An arginine on one helix of the target, an HTH gntR-type domain-containing protein, puts a positive charge beside a patch of valine, proline and isoleucine. A 68-residue minibinder covers this site with two helices and their adjoining loops.

Target sequence: MNIAWNDSAPIYRQLKDKVVAMMLDGDLKAGEALPSVRQIAAEYQLNPITVSRAYQELADEELVEKRRGLGMYVTEGAREKLLASERDRFLKEEWPLVVERIQRLGLDFQKLVDRADKENK

Starting binder sequence: SARARLERKAEEYLAELEGWGVDPSHDAEAVAWVMYNFFVEDMGEEDDGLEADEVREFFAEWLRERRQ

The two are predicted to dock like this:
């Protein structure tokens, strides 16, 4: 796991976000183990409480599960759950704000779509 | 006994966490979760069927009793 820390958010949140990104990117797959709390604490010189908090939040969201005697493992369906949650949040919370701003600025929706298609090529 | 083993592990984990600068008196629940994670990491496949909630709650209660 390769993490570059910044000042924009708490360390436990940045750790959680990195694990989520790895799941979304396919770098951390269902059935694969996360590094132990001790390994992460030692590698990044983090308080074990901070690491444990990040891992517990992932477990509370059912993205990982503790396997007795084996550590923390990515749950079956975690990536699909994350994608569904991210799509729903975007459509319900972010997209309406984008639409409001487009209308406020007098932008043409079709021209914006055409512009985006050119950039994606 | 299972209790005696958990008490020995609690002492070991408390000492380890104090080496990290963790103050175990501040939040017994958070510290108990870390101790449980260490316990899981240490037991491997040799775990003899202890219930996860029972182990974590043991550590939480053990920590609270030390504060008194």
């Amino acid at each position: 796991m390769n993490i570059a820390w910044n000042d924009s958010a708490p360390i436990y949140r940045q750790l959680k976000d990195k694990v989520v990104a790895m799941m979304l990117d396919g770098d951390l797959k269902a059935g694969e183990a996360l590094p132990s709390v001790r390994q992460i604490a030692a590698e990044y010189q983090l308080n074990p409480i901070t690491v444990s908090r990040a891992y517990q939040e992932l477990a509370d969201e059912e993205l990982v599960e503790k396997r007795r005697g084996l550590g923390m493992y990515v749950t079956e369906g975690a990536r699909e759950k994350l994608l569904a949650s991210e799509r729903d949040r975007f459509l319900k919370e972010e997209w309406p704000l984008v639409v409001e701003r487009i209308q406020r600025l007098g932008l043409d929706f079709q021209k914006l779509v055409d512009r985006a298609d050119k950039e994606n090529k | 006994s299972a209790r005696a083993r958990l008490e020995r592990k609690a002492e070991e984990y408390l000492a380890e966490l104090e080496g990290w600068g963790v103050d175990p008196s501040h939040d017994a629940e958070a510290v108990a979760w870390v101790m449980y994670n260490f316990f899981v990491e240490d037991m491997g496949e040799e775990d003899d069927g202890l219930e996860a909630d029972e182990v974590r709650e043991f550590f939480a209660e053990w920590l609270r009793e030390r504060r008194q």

All structures and outcomes are computed rather than measured, with changes in binding reflecting how a structure prediction model scores each variant's interface. Each step mutates the current lead, the best binder so far, and is compared with it.

## Step 1

Binder Asn37, in helix 2, rests against target Val37 and hydrogen-bonds to target Ser52. What does p.Asn37Phe do?

Predicted affinity rises, and the mutation is kept. The ring contacts target Val37, Ser52, Tyr55 and Met72, while binder Leu50 loses a backbone hydrogen bond to target Arg68. Covering this largely nonpolar patch probably outweighs the lost bonds.

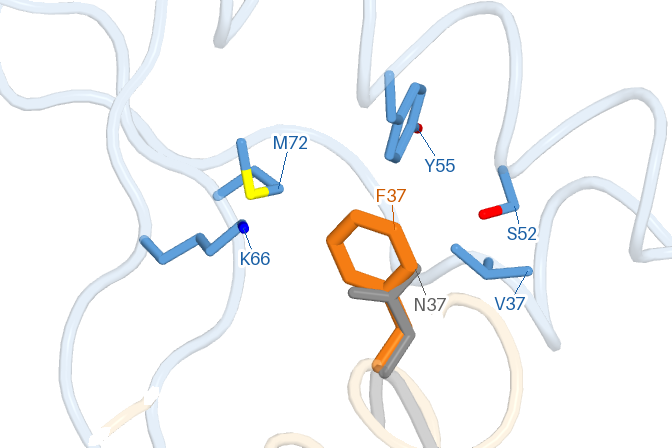
The p.Asn37Phe site, with the old side chain gray, the new one orange, and target Val37, Ser52, Tyr55, Lys66 and Met72 blue. Only one of the repeated predictions is pictured each time, with dashes for its possible hydrogen bonds; the text follows the consensus of the predictions, so the two can differ.

## Step 2

Binder loop residue Asp27 has no consistent target contact. Does p.Asp27Pro matter?

The modelled interaction gets much weaker, and the binder cannot be placed reliably. No direct contact explains this; proline may distort the loop leading into helix 2.

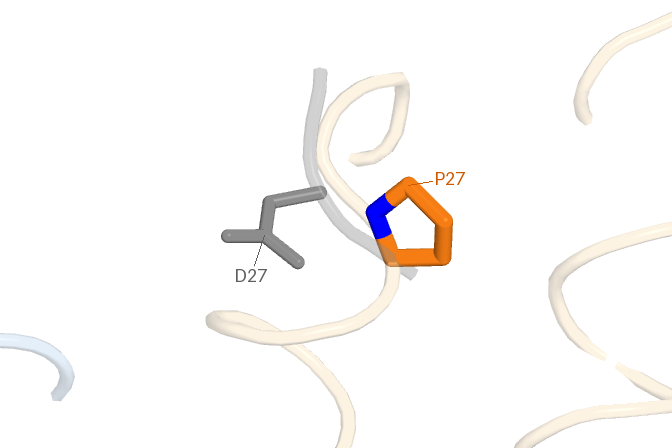
The p.Asp27Pro variant overlaid on the earlier pose, with no target residue nearby.

## Step 3

Binder Phe37 touches target Val37, Ser52, Tyr55 and Met72. How does p.Phe37Leu compare?

It underperforms in silico. Leucine keeps the other partners but misses target Tyr55, while binder Trp33 gains contacts and binder Ala30 leaves target Ile49. An aromatic ring seems to fill this space better.

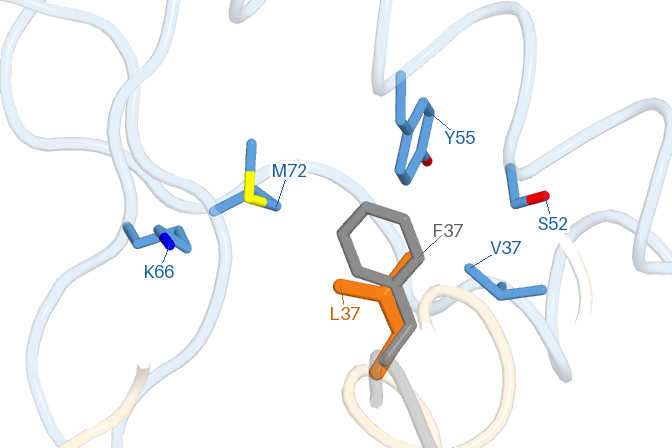
Mutation p.Phe37Leu among target Val37, Ser52, Tyr55, Lys66 and Met72.

## Step 4

Binder Phe38, in helix 2, lies against target Val37, Arg38 and Pro48, while binder loop residue Gly49 has no regular target partner. What follows from p.Phe38Glu with p.Gly49Tyr?

Predicted affinity falls sharply, leaving no dependable binding mode. Putting a charge against nonpolar surface may be costly, as may losing a flexible glycine, but the effects cannot be separated.

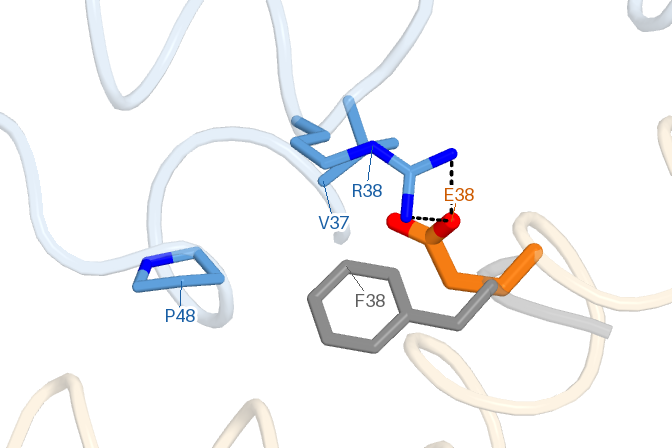
Mutation p.Phe38Glu beside target Val37, Arg38 and Pro48.

## Step 5

In the current lead, binder loop residue Asp47 only grazes target Arg68. What happens with p.Asp47Ala?

The score is about level, so the lead stands. Alanine and binder Phe39 meet target Leu70, binder Glu41 hydrogen-bonds to target Ser36, and binder Asp53 pairs with target Lys66. The aspartate looks dispensable, and added contacts need not improve a design.

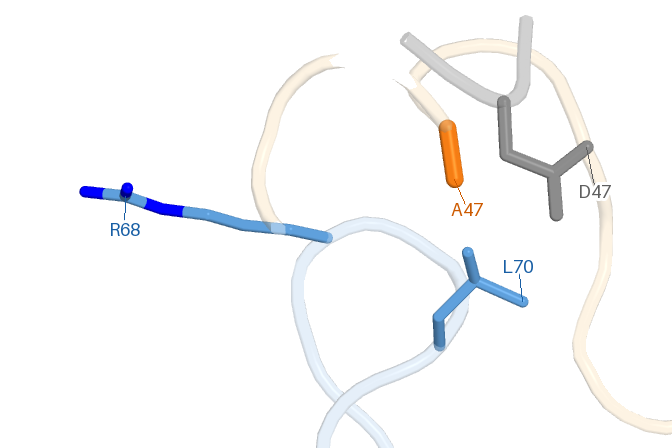
Mutation p.Asp47Ala near target Arg68 and Leu70.

## Step 6

Binder Ala30, in helix 2, sits against target Ile49. How does p.Ala30Tyr fare?

It is computed to be unfavorable. Tyrosine still touches target Ile49, and binder Trp20 adds target Leu46, so the contacts offer no clear explanation. The ring may be too bulky here.

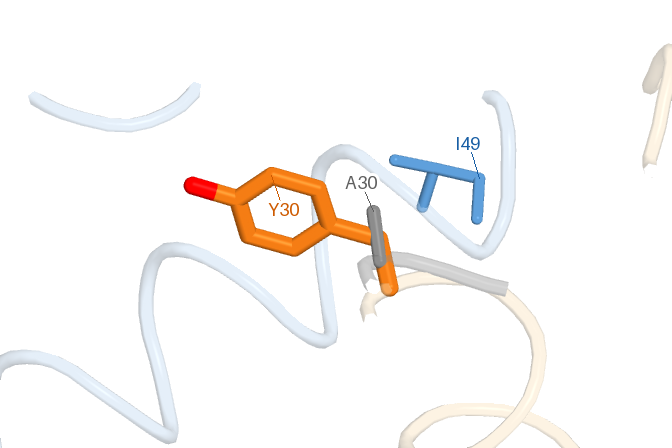
Mutation p.Ala30Tyr next to target Ile49.

## Step 7

Binder Glu16, in helix 1, forms a salt bridge with target Arg38. What comes of shortening it through p.Glu16Asp?

The modelled interaction gets weaker. Aspartate makes no lasting target contact, although binder Phe38 gains a backbone hydrogen bond to target Arg38. With one methylene fewer, the acid probably cannot reach the arginine.

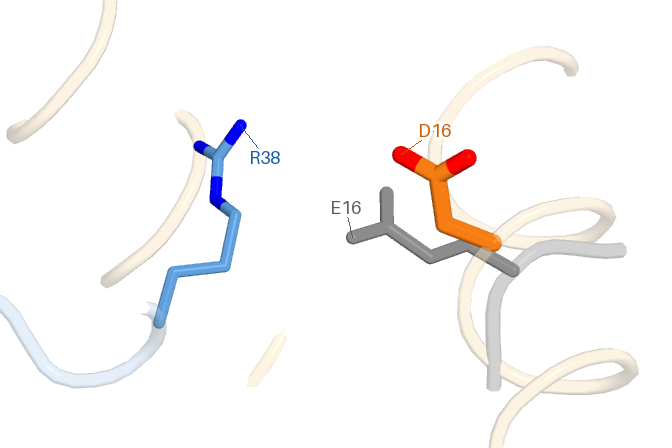
Mutation p.Glu16Asp with target Arg38.

## Step 8

Binder Trp33, in helix 2, leans on target Gln56 and Lys66 and hydrogen-bonds to that glutamine. What does p.Trp33Leu bring?

The variant outperforms the current lead in silico and replaces it. Leucine settles against target Ser52 and Gln56, and binder His26 takes over from binder Ala30 at target Ile49. A smaller side chain may seat the helix more comfortably, even without the hydrogen bond.

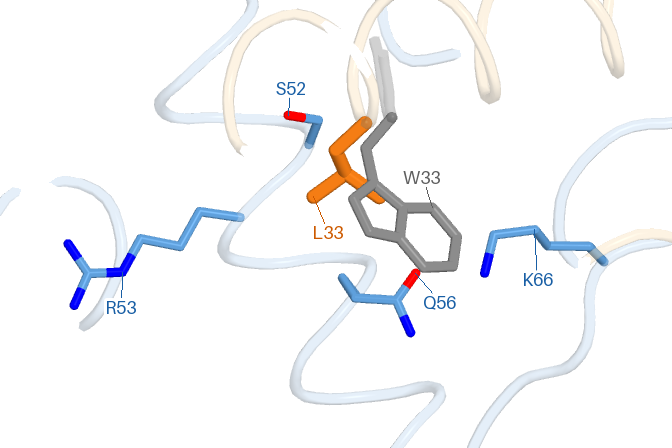
Mutation p.Trp33Leu among target Ser52, Arg53, Gln56 and Lys66.

## Step 9

Binder Tyr13, in helix 1, brushes target Arg38. How does predicted affinity respond to p.Tyr13Lys?

It hardly moves, and tyrosine stays. Lysine brings a like charge near the arginine, while binder Val22 and Phe38 gain target Pro48 and binder Ala30 regains target Ile49. Any repulsion may be mild or offset by that packing.

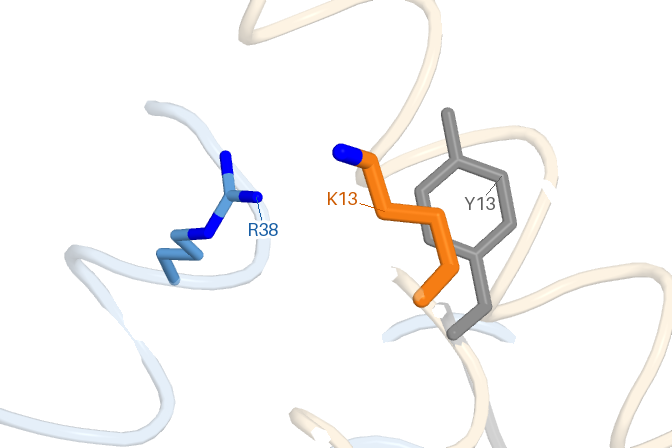
Mutation p.Tyr13Lys near target Arg38.

## Step 10

Binder Met43, in helix 2, has only glancing contact with target Arg68 and Gly69. What is the effect of p.Met43Gln?

It is computed to be roughly neutral and is not kept. Glutamine just skims target Gly69, suggesting that this position contributes little.

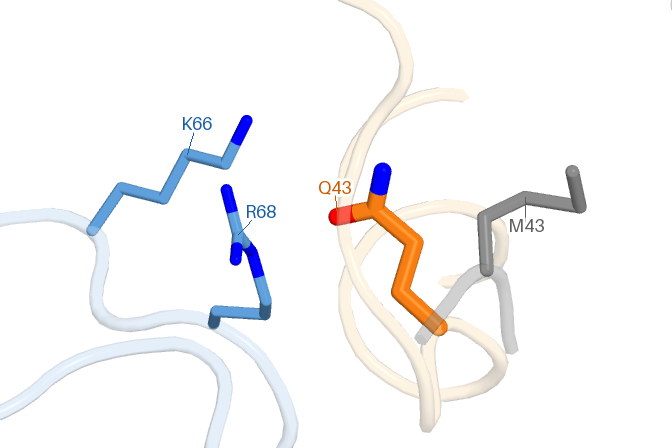
Mutation p.Met43Gln with target Lys66 and Arg68.

## Step 11

Binder Leu33 contacts target Ser52 and Gln56. Where does p.Leu33Tyr rank?

It is inferior by the score. Tyrosine keeps target Gln56 but loses target Ser52, and binder Ala30 replaces binder His26 at target Ile49. This resembles the tryptophan arrangement, suggesting that large rings fit less well here.

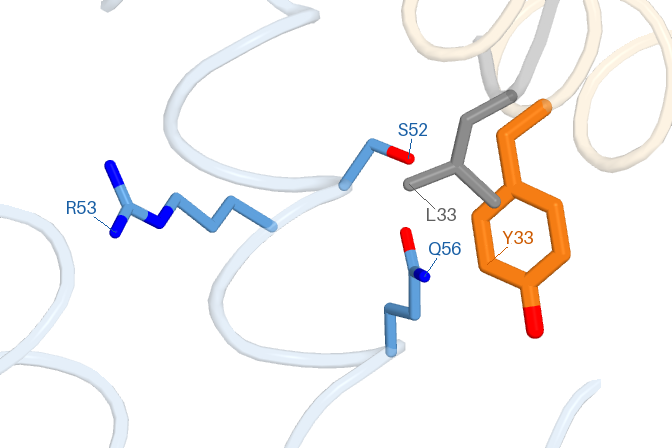
Mutation p.Leu33Tyr beside target Ser52, Arg53 and Gln56.

## Step 12

Binder loop residue His26 touches target Ile49, and binder Phe38 lies along target Arg38. What do p.His26Phe and p.Phe38Gln do together?

The pair is computed to be highly unfavorable, with no trustworthy placement of the binder. As in step 4, a polar residue replaces binder Phe38, which hints that the ring matters, though neither step isolates it.

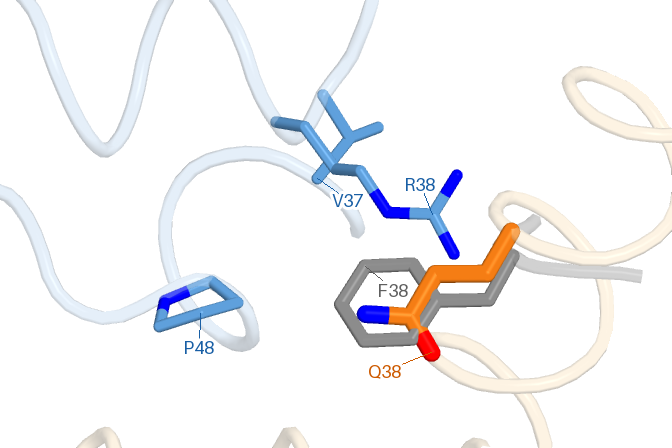
Mutation p.Phe38Gln with target Val37, Arg38 and Pro48.

## Step 13

Binder Glu16 still pairs with target Arg38. What results from p.Glu16Arg?

Predicted affinity falls steeply. Two positive charges now sit close together, and nearby packing shifts, with binder Trp20 trading target Ala42 for Arg38. Repulsion on top of a lost salt bridge would explain why this costs more than aspartate does.

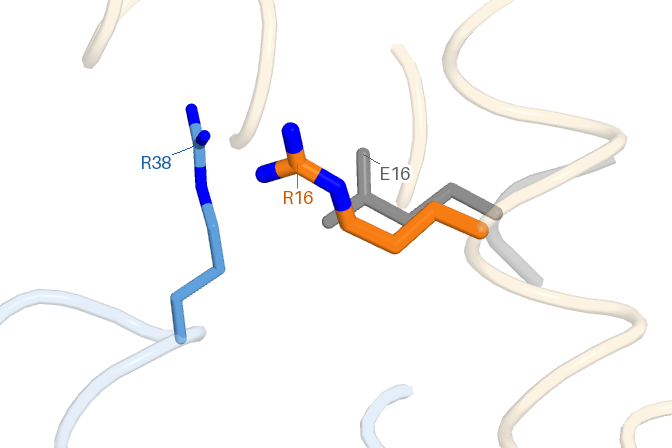
Mutation p.Glu16Arg beside target Arg38.

## Step 14

In helix 2, binder Leu33 meets target Ser52 and Gln56, and binder Val34 meets target Pro48 and Ile49. How do p.Leu33Pro and p.Val34Ile fare together?

They underperform in silico by a wide margin. Proline scarcely reaches target Ser52, while isoleucine keeps valine's partners. Proline's tendency to disrupt helices is a plausible cause, but isoleucine's extra bulk could contribute.

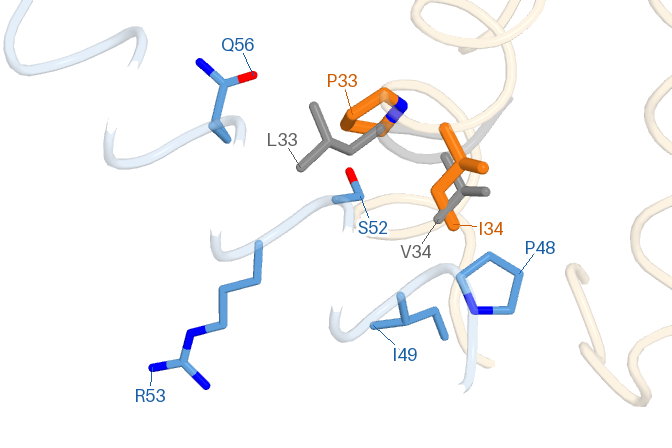
Mutations p.Leu33Pro and p.Val34Ile with target Pro48, Ile49, Ser52, Arg53 and Gln56.

## Step 15

Binder Val34 rests on target Pro48 and Ile49. What does p.Val34Gln do by itself?

The modelled interaction gets far weaker. Glutamine retains both partners and hydrogen-bonds to target Ser52, but binder Leu33 loses that serine and binder His26 loses target Ile49. A longer, polar side chain probably crowds its neighbors and is costly to bury.

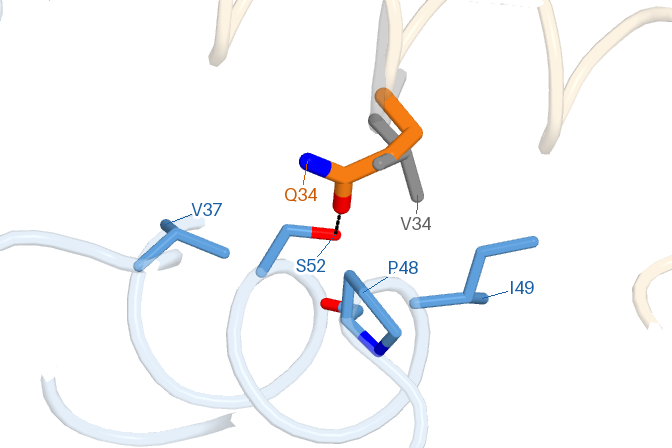
Mutation p.Val34Gln among target Val37, Pro48, Ile49 and Ser52.

## Step 16

Binder loop residue Pro24 has no persistent target contact, unlike binder Val34 on target Pro48 and Ile49. What happens when p.Pro24Asp accompanies p.Val34Ala?

The variant is superior by the score, and both mutations carry forward. Aspartate finds no target partner and alanine keeps only target Ile49, but binder Trp20 adds target Gln45 and Leu46, and binder Phe38 reaches target Pro48. Alanine may allow a closer approach, although the loop change could also be responsible.

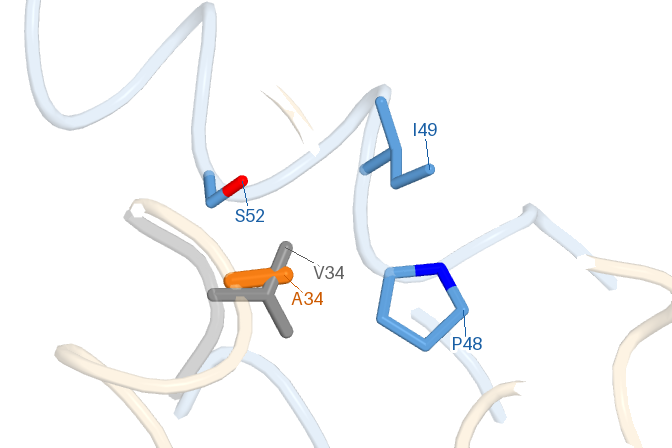
Mutation p.Val34Ala beside target Pro48, Ile49 and Ser52.

## Step 17

Binder Phe37 now contacts target Val37, Ser52, Tyr55, Gln56 and Met72. Does adding a hydroxyl through p.Phe37Tyr change anything?

Predicted affinity holds about steady, so phenylalanine remains. Tyrosine keeps every partner and hydrogen-bonds to the backbone and side chain of target Gln56. These bonds may only repay the cost of taking the hydroxyl out of water.

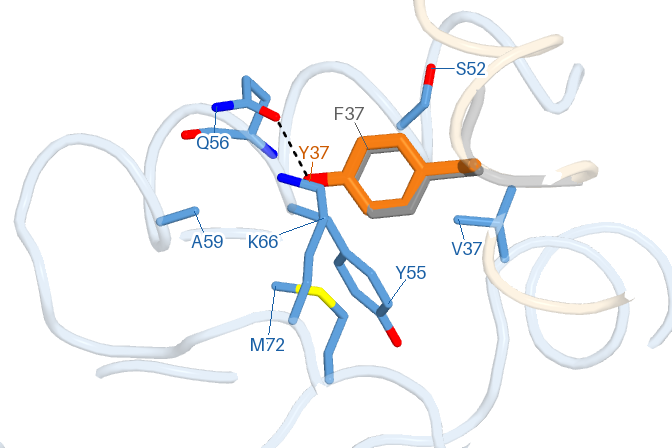
Mutation p.Phe37Tyr amid target residues including Val37, Ser52, Tyr55, Gln56 and Met72.

## Step 18

Binder loop residue Glu46 makes marginal contact with target Arg68. How does p.Glu46Met compare?

It is comparable by the score and is not adopted. Methionine has no stable target contact, consistent with a peripheral position.

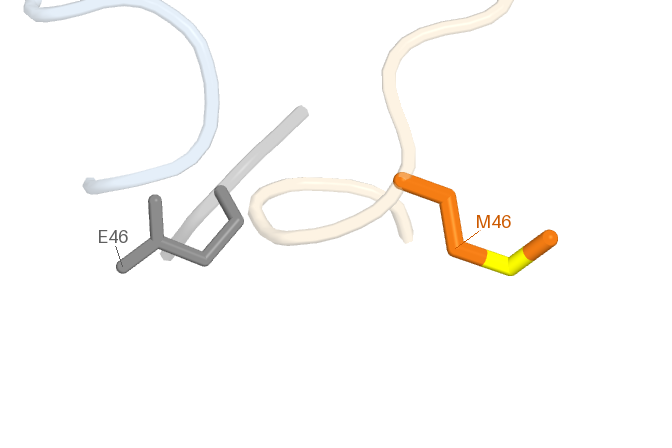
Mutation p.Glu46Met, with the old binder overlaid on the new pose and no target residue nearby.

## Step 19

Binder Glu41, in helix 2, touches target Ser36, hydrogen-bonds to the backbone of target Val37 and forms a salt bridge with target Arg38. What follows from p.Glu41Asp?

The modelled interaction is essentially unchanged, and the current lead stays. Aspartate only brushes those residues and target Gly71, so the contacts do not explain this tolerance.

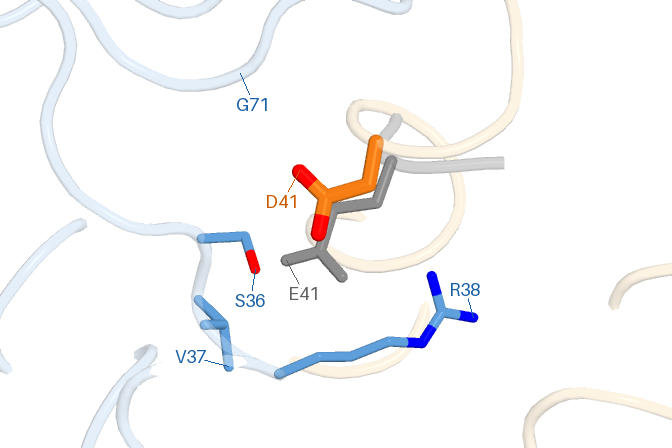
Mutation p.Glu41Asp with target Ser36, Val37, Arg38 and Gly71.

## What the target wants

The best design comes from step 16 and carries p.Pro24Asp, p.Trp33Leu, p.Val34Ala and p.Asn37Phe. It far outperforms the start in silico, and its interface is predicted with confidence.

Final binder sequence: SARARLERKAEEYLAELEGWGVDDSHDAEAVALAMYFFFVEDMGEEDDGLEADEVREFFAEWLRERRQ

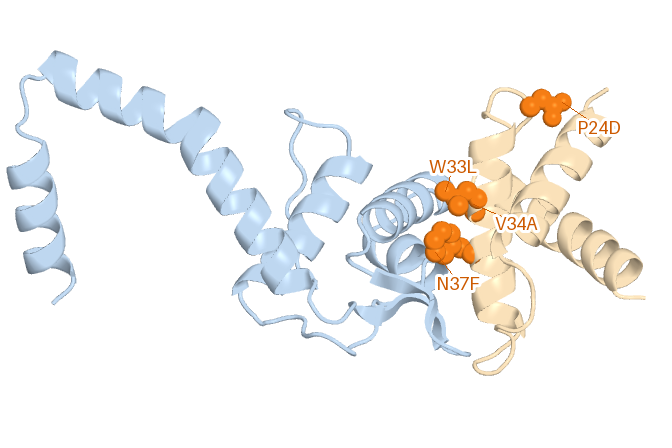
The final complex, with the target pale blue, the binder pale orange and side chains that differ from the start as orange spheres.

The predictions favor a hydrophobic face on binder helix 2 with well-matched side-chain sizes. Binder position 37 does best with phenylalanine or tyrosine, spanning target Val37, Ser52, Tyr55, Gln56 and Met72. Binder position 33 prefers leucine to a large ring, and position 34 appears to suit a small nonpolar residue, though alanine is tested only alongside p.Pro24Asp. Binder Phe38, against target Arg38 and Pro48, seems worth keeping, on the evidence of paired mutations.

Target Arg38 is best met by glutamate at binder position 16, where both charge and reach appear to count. Binder Glu41 and Asp42 also pair with that arginine, although the former tolerates shortening. Binder Trp20 covers target Ala41, Ala42 and Gln45 through Pro48, but no mutation tests its importance.

The substitutions tried at binder positions 13, 43, 46 and 47 make little difference. The predictions argue against a shorter acid or a positive charge at binder position 16, bulky rings at 30 and 33, glutamine at 34 and proline at 27, and, less certainly, against proline at 33 and polar residues at 38.